Antibody substitutions at a helix and strand surface of pantoate--beta-alanine ligase

An arginine on a helix, close to a strand bearing acidic and hydrophobic side chains, marks this site on pantoate--beta-alanine ligase from an unclassified member of the Verrucomicrobiota. All complexes were modelled, and every effect on binding was computed from them rather than measured.

Target sequence: MVLHKALLAAANASEKSARDIVDLARKMIGAAPLAQIDYVELVDAETLQPVEMVRPNSLLALAVFFGKTRLIDNILLA

Starting antibody Fv: VH: QVQLQQPGAELVKPGASVRLSCKASGYTSYDYYMYWVRQRPGQGLQSIGGISFYDGKTNFNERFKTKATLTVDKSSSIAYLQLNSLTSEDSAVYYCTRRLGGIVGRGFAYWGQGTLVTVSA VL: DIQMTQTTSSLSASLGDRVTISCRASQDIGNELNWYQQKPDGTVKLLIYYASKLQSGVSSRFSGSGSGTDYSLTIKNLEQEDIATYFCQQSEGIIYTFGGGTKLEIK

Computed backbone of the complex, before any changes:
């Protein structure tokens, strides 16, 4: 599934910036036909507040529409 | 803090087009969407659609598909709503709005003050 | 499109009262239900999101409840400032739709 591939690629990226991590995930998902991104966010896993840099306990979460179906996935970054 | 600036009013003639602007300022994390809401006099709130500052992709309420065009200028953080072939039925207040976020909640937490569009001869 | 119905278009209540405003979705929306207050001057404010979560800066006199297709907004200890129109809205679908609104008056 393209969502999980995007999460894995972002989790393995050398970039520490939330913007760059989120942009990588958005670019990969945007290549999929008919995908309509609802959100892609990097947040603190406990508070769910946005973070600007990757740090321990960061959660990369996304939701994407394929037609009327919304699919959700996330990955905890180390 | 997130702020959305809209012009207060536009007076236009029937048959013309108008382009309404909404300038976003303040940090909005990674939620790239701007939404537009119409309210006719004495009526409720009606979603027009949303547009992404990231890639310009739109989601339109079907009833607005031919009446409205959404665009963005990413570099200036301005979203635009263009209304075509105006009639008196298009007289309304037009709000721009943004969500609280993605994972935390998708309620429209940030609202412009609205632009009153008046279509009269 | 997911349709949102507020069958009560207006209601009157007294200061200090508790009122409940109902909202029904045309399909299960998984608690993706938001409530808004629109003051007479046109100002719109998010009150409740995700069915029951109170937005920052909103009085705890407001609360939301419900699940599936049926949702409610409760306002307790009504105050003069609560004169407004209240809208529910779903954010489950790709197009977010509003209920028709419920106008609250204080008698």
């Amino acid at each position: 599934m393209v969502l999980h591939k995007a999460l894995l690629a972002a989790a393995n990226a050398s970039e520490k910036s939330a913007r760059d991590i989120v942009d990588l995930a958005r670019k990969m998902i945007g290549a999929a036909p008919l995908a309509q991104i609802d959100y892609v966010e990097l947040v603190d896993a406990e508070t769910l507040q946005p973070v600007e840099m990757v740090r321990p306990n960061s959660l990369l979460a996304l939701a994407v529409f394929f037609g009327k179906t919304r699919l959700i996935d996330n990955i905890l970054l180390a | 803090q997130v702020q959305l600036q809209q012009p207060g009013a536009e007076l236009v003639k029937p048959g013309a087009s108008v382009r309404l602007s909404c300038k976003a300022s303040g940090y909005t994390s990674y939620d790239y969407y701007m939404y537009w809401v119409r309210q006719r006099p004495g009526q409720g709130l009606q979603s027009i659609g949303g547009i992404s500052f990231y890639d310009g992709k739109t989601n339109f309420n079907e009833r607005f598909k031919t009446k409205a065009t959404l665009t963005v200028d990413k570099s200036s953080s301005i979203a635009y709503l263009q209304l075509n072939s105006l009639t008196s039925e298009d007289s309304a207040v037009y709000y721009c709005t943004r969500r609280l976020g993605g994972i935390v909640g998708r309620g429209f937490a940030y609202w412009g003050q609205g632009t009153l569009v008046t279509v009269s001869a | 499109d997911i349709q949102m119905t507020q069958t009560t278009s207006s209601l009157s209540a007294s200061l200090g009262d508790r009122v409940t405003i109902s909202c029904r979705a045309s399909q299960d929306i998984g608690n993706e239900l938001n409530w808004y207050q629109q003051k007479p001057d046109g100002t719109v404010k998010l009150l409740i999101y995700y069915a029951s979560k109170l937005q920052s800066g909103v009085s705890s006199r407001f609360s939301g409840s419900g699940s599936g297709t049926d949702y409610s907004l409760t306002i307790k200890n009504l105050e003069q400032e609560d004169i407004a129109t209240y809208f529910c809205q779903q954010s489950e679908g790709i197009i977010y739709t509003f209920g028709g609104g419920t106008k609250l008056e204080i008698k």

H: and L: denote the antibody's heavy and light chains, each numbered sequentially, and unprefixed residues belong to the target. Initially, H:Tyr32 and H:Tyr54 lay against that arginine, Arg26. H:Arg99 formed a salt bridge with Asp38 on the strand, while L:Glu32 and L:Glu92 paired with Arg70.

1. The mutant combining H:Ser29→Val, H:Asn59→Ser and H:Ile103→Trp was predicted to bind far worse than the starting design. Originally H:Ser29 rested on Pro50, H:Asn59 grazed Gln36, and H:Ile103 in CDR-H3 lay against Tyr39, Glu41 and Leu48, with a backbone hydrogen bond to Glu41. The mutant could not be placed reliably on the target. Tryptophan may have been too bulky, but its effect was not isolated.

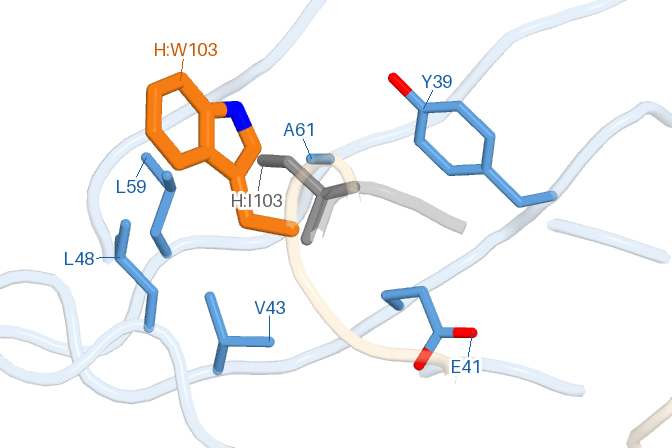
H:Ile103→Trp is shown near Tyr39, Glu41, Val43 and Leu48, with the old side chain gray, the new one orange and target residues blue. In every panel, a dashed line is a polar contact in that particular model; the text counts only contacts that most of the models share.

2. With L:Tyr96→Lys, the modelled interaction got stronger, and this mutant became the best design so far. The CDR-L3 tyrosine had only brushed Asp38; lysine brushed both Asp38 and Phe65, and elsewhere H:Lys57 gained a hydrogen bond to the Gly30 backbone. A positive charge near acidic Asp38 plausibly helped, although no salt bridge appeared at this stage.

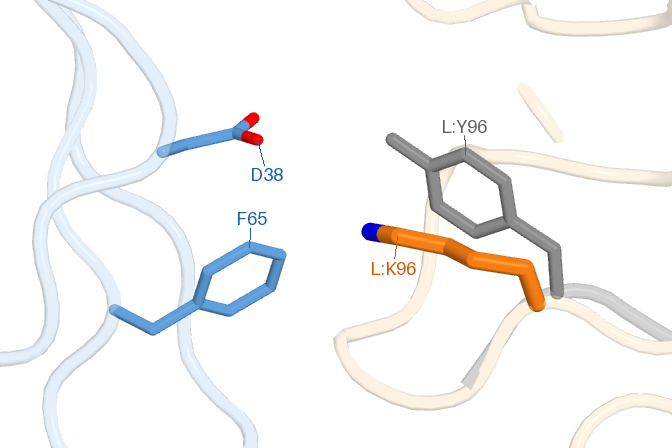
L:Tyr96→Lys is shown with Asp38 and Phe65.

3. H:Asp31→Gln made predicted binding much weaker. The CDR-H1 aspartate had marginal contact with Arg26 and Glu41. Glutamine kept only the former, and neighbouring H:Tyr30 came away from Ala18. Removing a negative charge near Arg26 may have mattered, but these small contact changes hardly explain so large a loss.

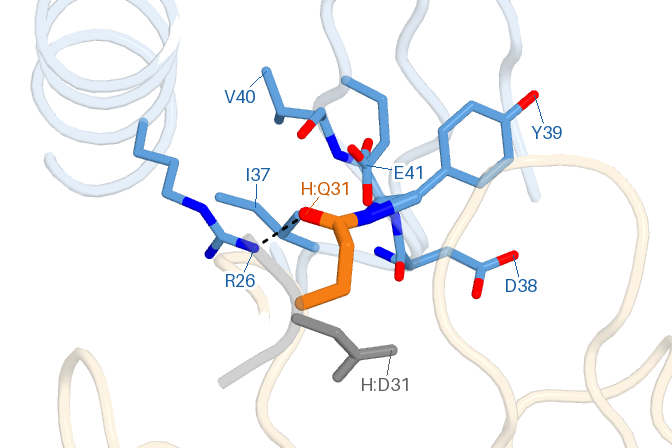
H:Asp31→Gln is shown with Arg26 and the strand from Ile37 to Glu41.

4. H:Tyr54→Arg was expected to hurt severely. In CDR-H2, the tyrosine had lain against Asp23 and Arg26 and hydrogen-bonded to Asp23. Arginine made a salt bridge with Asp23 but set its positive charge against Arg26, and the H:Lys57 bond to Gly30 disappeared. Repulsion and the loss of the ring probably outweighed the new pairing.

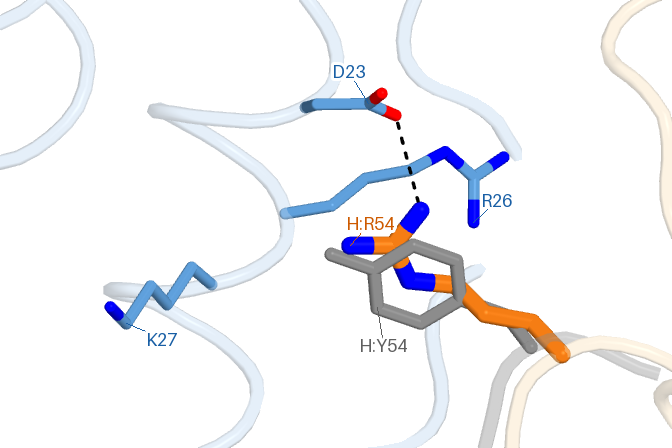
H:Tyr54→Arg is shown beside Asp23, Arg26 and Lys27.

5. The L:Gly93→Ser mutant was predicted to bind worse. Either residue at this CDR-L3 position only skimmed Phe65, while H:Lys57 lost its bond to Gly30. The local contacts gave no clear cause, though the loop may favor glycine's backbone freedom.

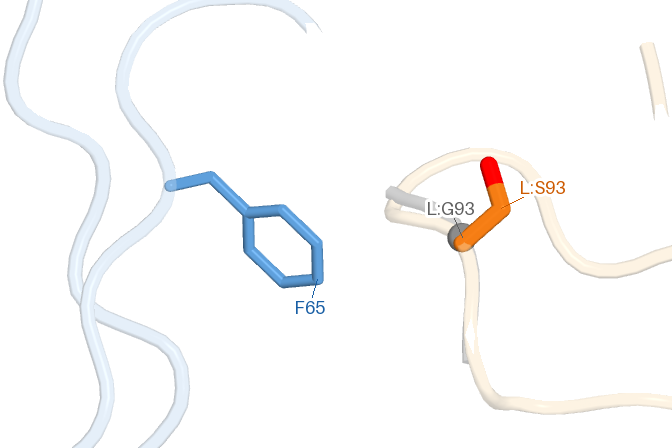
L:Gly93→Ser is shown next to Phe65.

6. Together, L:Glu92→Trp and L:Gly93→Trp weakened the modelled interaction. L:Trp92 leaned on Arg70 in place of the salt bridge, and L:Trp93 covered Phe65 and Lys68, where glycine had scarcely reached Phe65. Elsewhere H:Tyr32 bonded to Asp23, H:Val104 met Leu48 and L:Lys96 paired with Asp38, but H:Lys57 let go of Gly30. The added contacts apparently failed to offset some other cost, perhaps the loss of the flexible glycine.

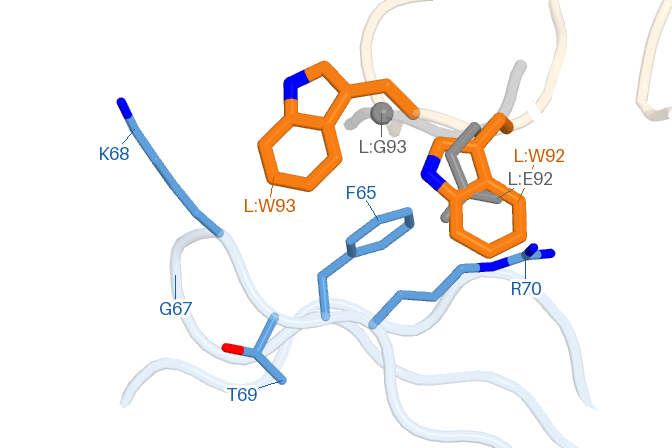
L:Glu92→Trp and L:Gly93→Trp are shown with Phe65, Lys68 and Arg70.

7. H:Met34→Ile, H:Gly56→Asp and L:Lys53→Asn left predicted binding about the same and were not kept. None of these positions, in CDR-H1, CDR-H2 and CDR-L2 respectively, touched the target consistently before or after, which probably explains the indifference.

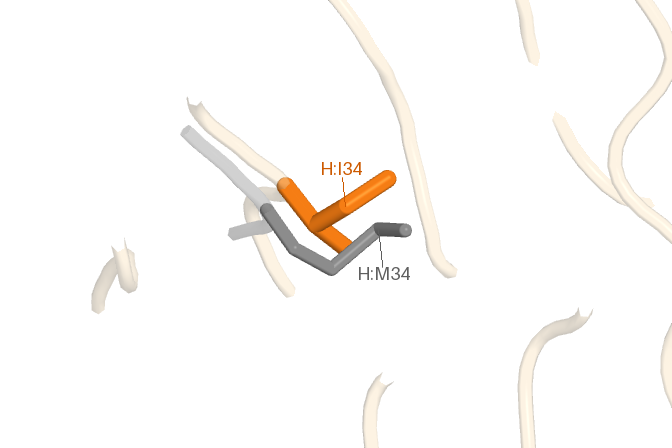
H:Met34→Ile is shown with no target residue near enough to draw.

8. Predicted binding was weaker with H:Tyr54→His. Histidine stayed against Arg26 but gave up the tyrosine's packing and hydrogen bond with Asp23, which bonded to H:Tyr32 instead. The smaller, more polar ring seems to have covered this helix less well.

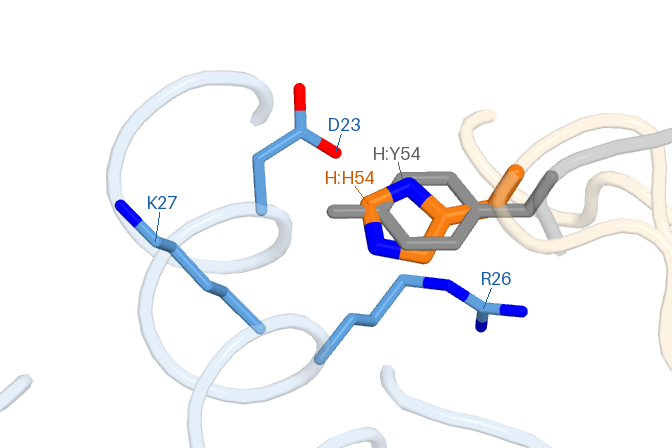
H:Tyr54→His is shown with Asp23, Arg26 and Lys27.

9. The pair H:Tyr30→His and H:Tyr32→Phe was expected to hurt. H:Tyr30 had spread across Ala18, Arg19 and Val22 on the helix, with its backbone hydrogen-bonded to Arg26; histidine retained only Val22. H:Phe32 lay against Arg26 as tyrosine had. The contacts point to H:His30 as the likelier cause, but neither substitution was tried alone.

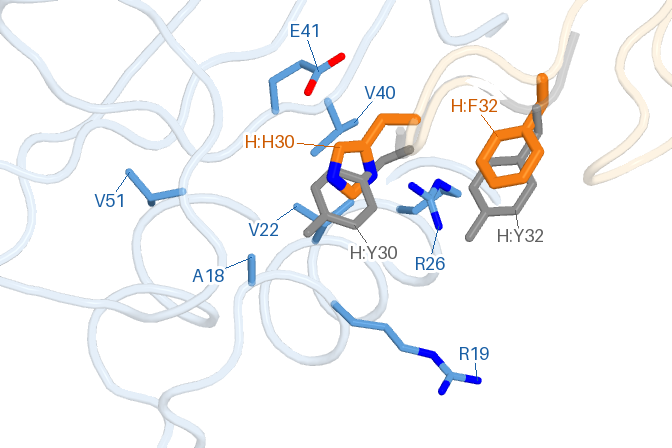
H:Tyr30→His and H:Tyr32→Phe are shown with Ala18, Arg19, Val22 and Arg26.

10. The mutant carrying H:Tyr33→Asn and L:Glu92→Met was predicted to bind better, and both substitutions joined L:Lys96 in the best design so far. In CDR-H1, asparagine preserved the hydrogen bond to the Ile37 backbone without the tyrosine's packing on that residue. Methionine traded the Arg70 salt bridge for glancing contact with Phe65 and Arg70. H:Lys57 moved its bond from the backbone of Gly30 to that of Pro33, and L:Ile94 shifted from Gln36 to Lys68. A compact amide may suit the strand's backbone, but the contacts did not clearly explain the gain or show which substitution supplied it.

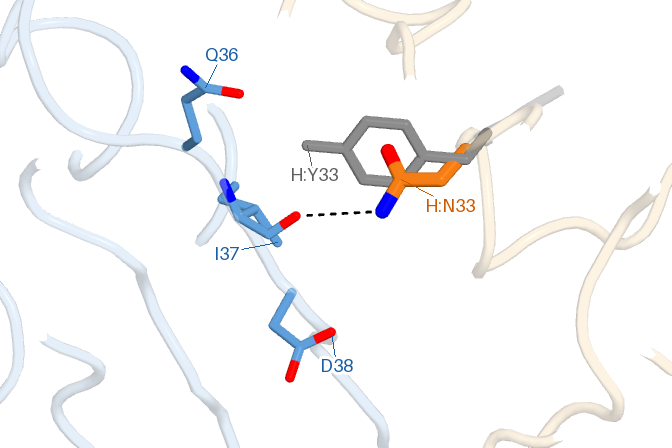
H:Tyr33→Asn is shown alongside Gln36, Ile37 and Asp38.

11. On its own, L:Lys53→Asn made little difference to the modelled interaction and was not carried forward. Neither side chain held a lasting contact with the target, so the charge at this CDR-L2 position appeared unimportant.

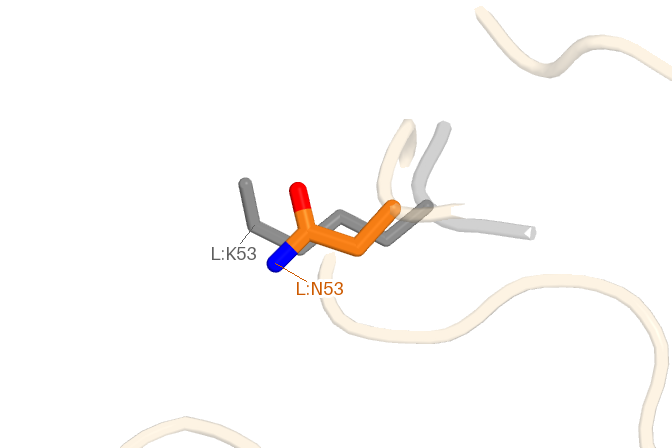
L:Lys53→Asn is shown without target residues, none being close enough.

12. Combining H:Arg99→His, H:Gly102→His and L:Ile94→Trp made predicted binding far weaker. H:Arg99 in CDR-H3 had held Asp38 through a salt bridge and a hydrogen bond to its backbone, whereas histidine hardly reached it. H:His102 rested on Pro50 but lacked the glycine's backbone bond to Glu41. L:Trp94 met Phe65 and Lys68 as isoleucine had, and L:Asp1 lost a salt bridge with Lys68. Losing the polar links to the strand was a likely cause, though the individual effects were not separated.

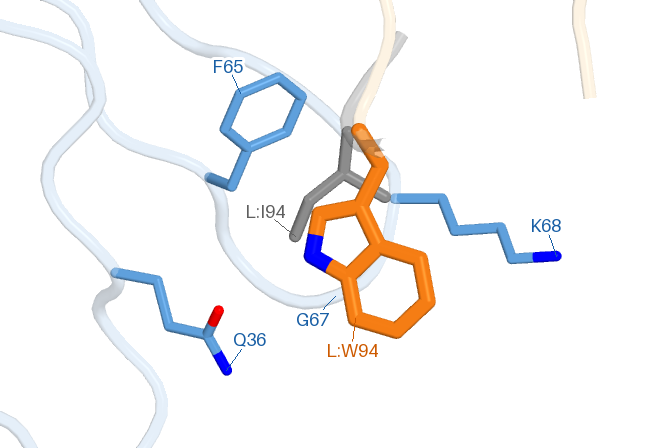
L:Ile94→Trp is shown among Gln36, Phe65, Gly67 and Lys68.

13. With H:Ser52→Asn and H:Tyr54→Phe, predicted binding was essentially unchanged, and neither was kept. H:Asn52 just reached Ile37, where serine had made no regular contact. H:Tyr54 by now lay only against Arg26, and phenylalanine extended across Asp23, Arg26 and Lys27. H:Asn33 gained a bond to the Asp38 backbone, H:Tyr30 left Glu41, and H:Lys57 and L:Ile94 returned to Gly30 and Gln36. These gains and losses may have cancelled.

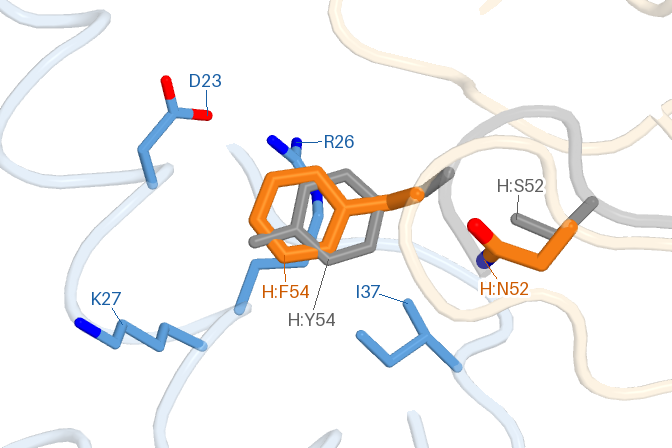
H:Ser52→Asn and H:Tyr54→Phe are shown with Asp23, Arg26, Lys27 and Ile37.

14. H:Tyr54→Phe with H:Val104→Leu was expected neither to help nor to hurt, so the best design so far stood. Phenylalanine again spanned Asp23, Arg26 and Lys27, while leucine, like valine, only grazed Leu48. H:Tyr30 gained a hydrogen bond to the Val51 backbone, H:Tyr32 bonded to Arg19 and Asp23, and L:Ile94 left Lys68. Taken with the arginine and histidine mutants, this suggested that the six-membered ring of H:Tyr54 mattered more than its hydroxyl.

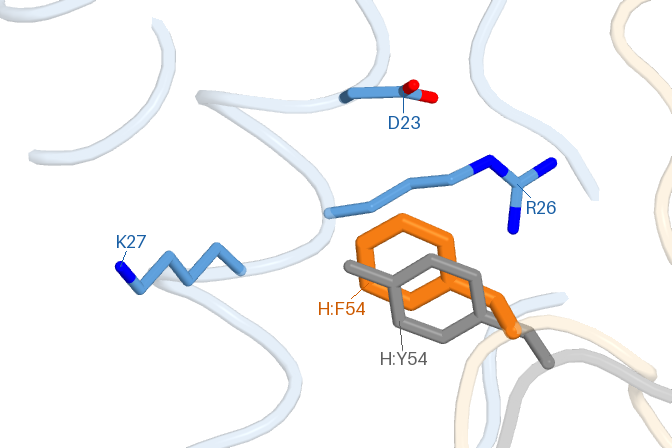
H:Tyr54→Phe is shown against Asp23, Arg26 and Lys27.

15. H:Val104→Leu alone left the modelled interaction about as strong as before and was set aside. The longer CDR-H3 side chain still made only marginal contact with Leu48, so it presumably buried little extra surface.

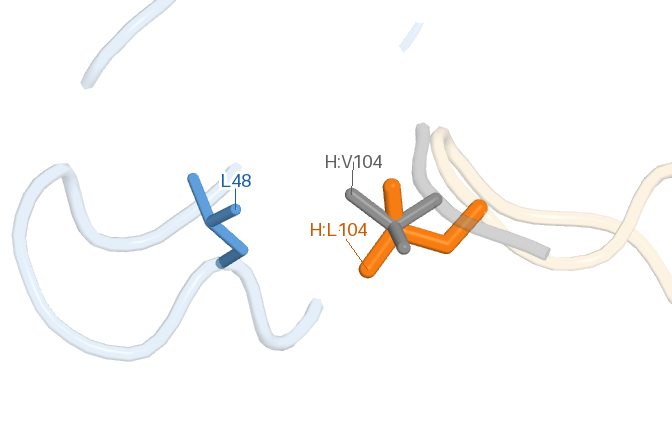
H:Val104→Leu is shown near Leu48.

16. Predicted binding was stronger with H:Phe53→Thr, H:Ile103→Val and H:Arg106→Ile, and all three entered the best design so far. H:Ile103 had contacted Tyr39, Glu41, Val43 and Ala61; valine kept only the small hydrophobic pair, Val43 and Ala61. H:Arg106 had leaned on Tyr39, but isoleucine made no persistent contact, and neither did H:Phe53 or its replacement. In CDR-H1, H:Tyr27 gained packing and a hydrogen bond with Glu52, and the H:Ser29 backbone bonded to Arg19. H:Tyr30 and H:Tyr32 lost their contacts with Arg26, and H:Lys57 its bond to Pro33. H:Arg106 had been near Arg70 in the starting model, so reduced repulsion may have contributed, as may the rearranged CDR-H1 contacts. No single substitution could be credited.

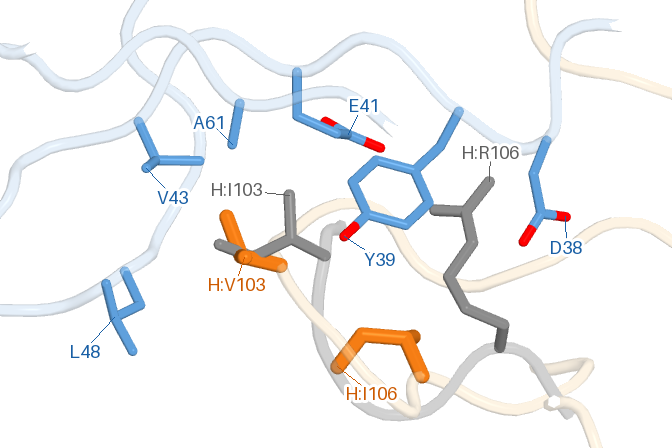
H:Ile103→Val and H:Arg106→Ile are shown with Tyr39, Glu41, Val43 and Ala61.

17. The H:Asn59→Tyr mutant was predicted to bind worse. Tyrosine at this CDR-H2 position settled against Gln36, which asparagine had only skimmed. That fuller contact did not explain the loss.

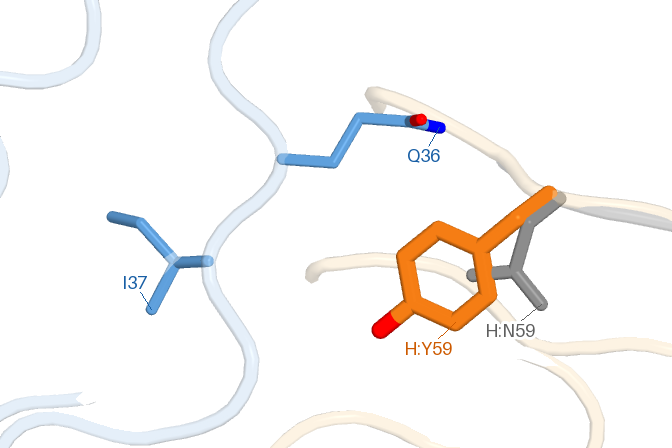
H:Asn59→Tyr is shown beside Gln36 and Ile37.

Mutant 16 was the best design overall and was predicted to bind far better than the start. It carried H:Tyr33→Asn, H:Phe53→Thr, H:Ile103→Val, H:Arg106→Ile, L:Glu92→Met and L:Tyr96→Lys.

Final sequence: VH: QVQLQQPGAELVKPGASVRLSCKASGYTSYDYNMYWVRQRPGQGLQSIGGISTYDGKTNFNERFKTKATLTVDKSSSIAYLQLNSLTSEDSAVYYCTRRLGGVVGIGFAYWGQGTLVTVSA VL: DIQMTQTTSSLSASLGDRVTISCRASQDIGNELNWYQQKPDGTVKLLIYYASKLQSGVSSRFSGSGSGTDYSLTIKNLEQEDIATYFCQQSMGIIKTFGGGTKLEIK

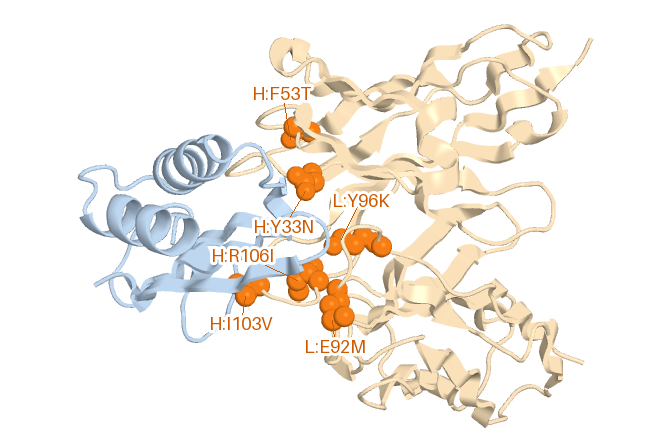
The final complex is shown with the target pale blue, the binder pale orange and side chains that differ from the start as orange spheres.

Along the target's helix, the predictions favored uncharged aromatic rings: tyrosine or phenylalanine at H:54 against Asp23 and Arg26, and tyrosine at H:30 across Ala18, Arg19 and Val22. They also favored aspartate at H:31, which paired with Arg19 in the confidently modelled final interface.

Along the strands, they favored polar links beside a modest hydrophobic contact. H:Asn33 bonded to the backbone of Ile37 and Asp38, L:Lys96 formed a salt bridge with Asp38, and H:Arg99 ended against Tyr39. H:Tyr30, H:Tyr32 and the H:Gly102 backbone bonded to Glu41, while H:Val103 covered Val43 and Ala61. Around these, H:Lys57 bonded to target backbone, L:Ile94 lay on Gln36 and Phe65, and L:Glu32 paired with Arg70. Of these strand and edge positions, only L:96 was changed alone, so the other preferences rest on contacts or grouped substitutions.

The predictions argued against arginine or histidine at H:54, glutamine at H:31, tyrosine at H:59 and replacing L:Gly93. Less certainly, they disfavored shortening H:Arg99 or adding bulk at H:102 and H:103. Larger side chains that added contacts did not reliably strengthen predicted binding.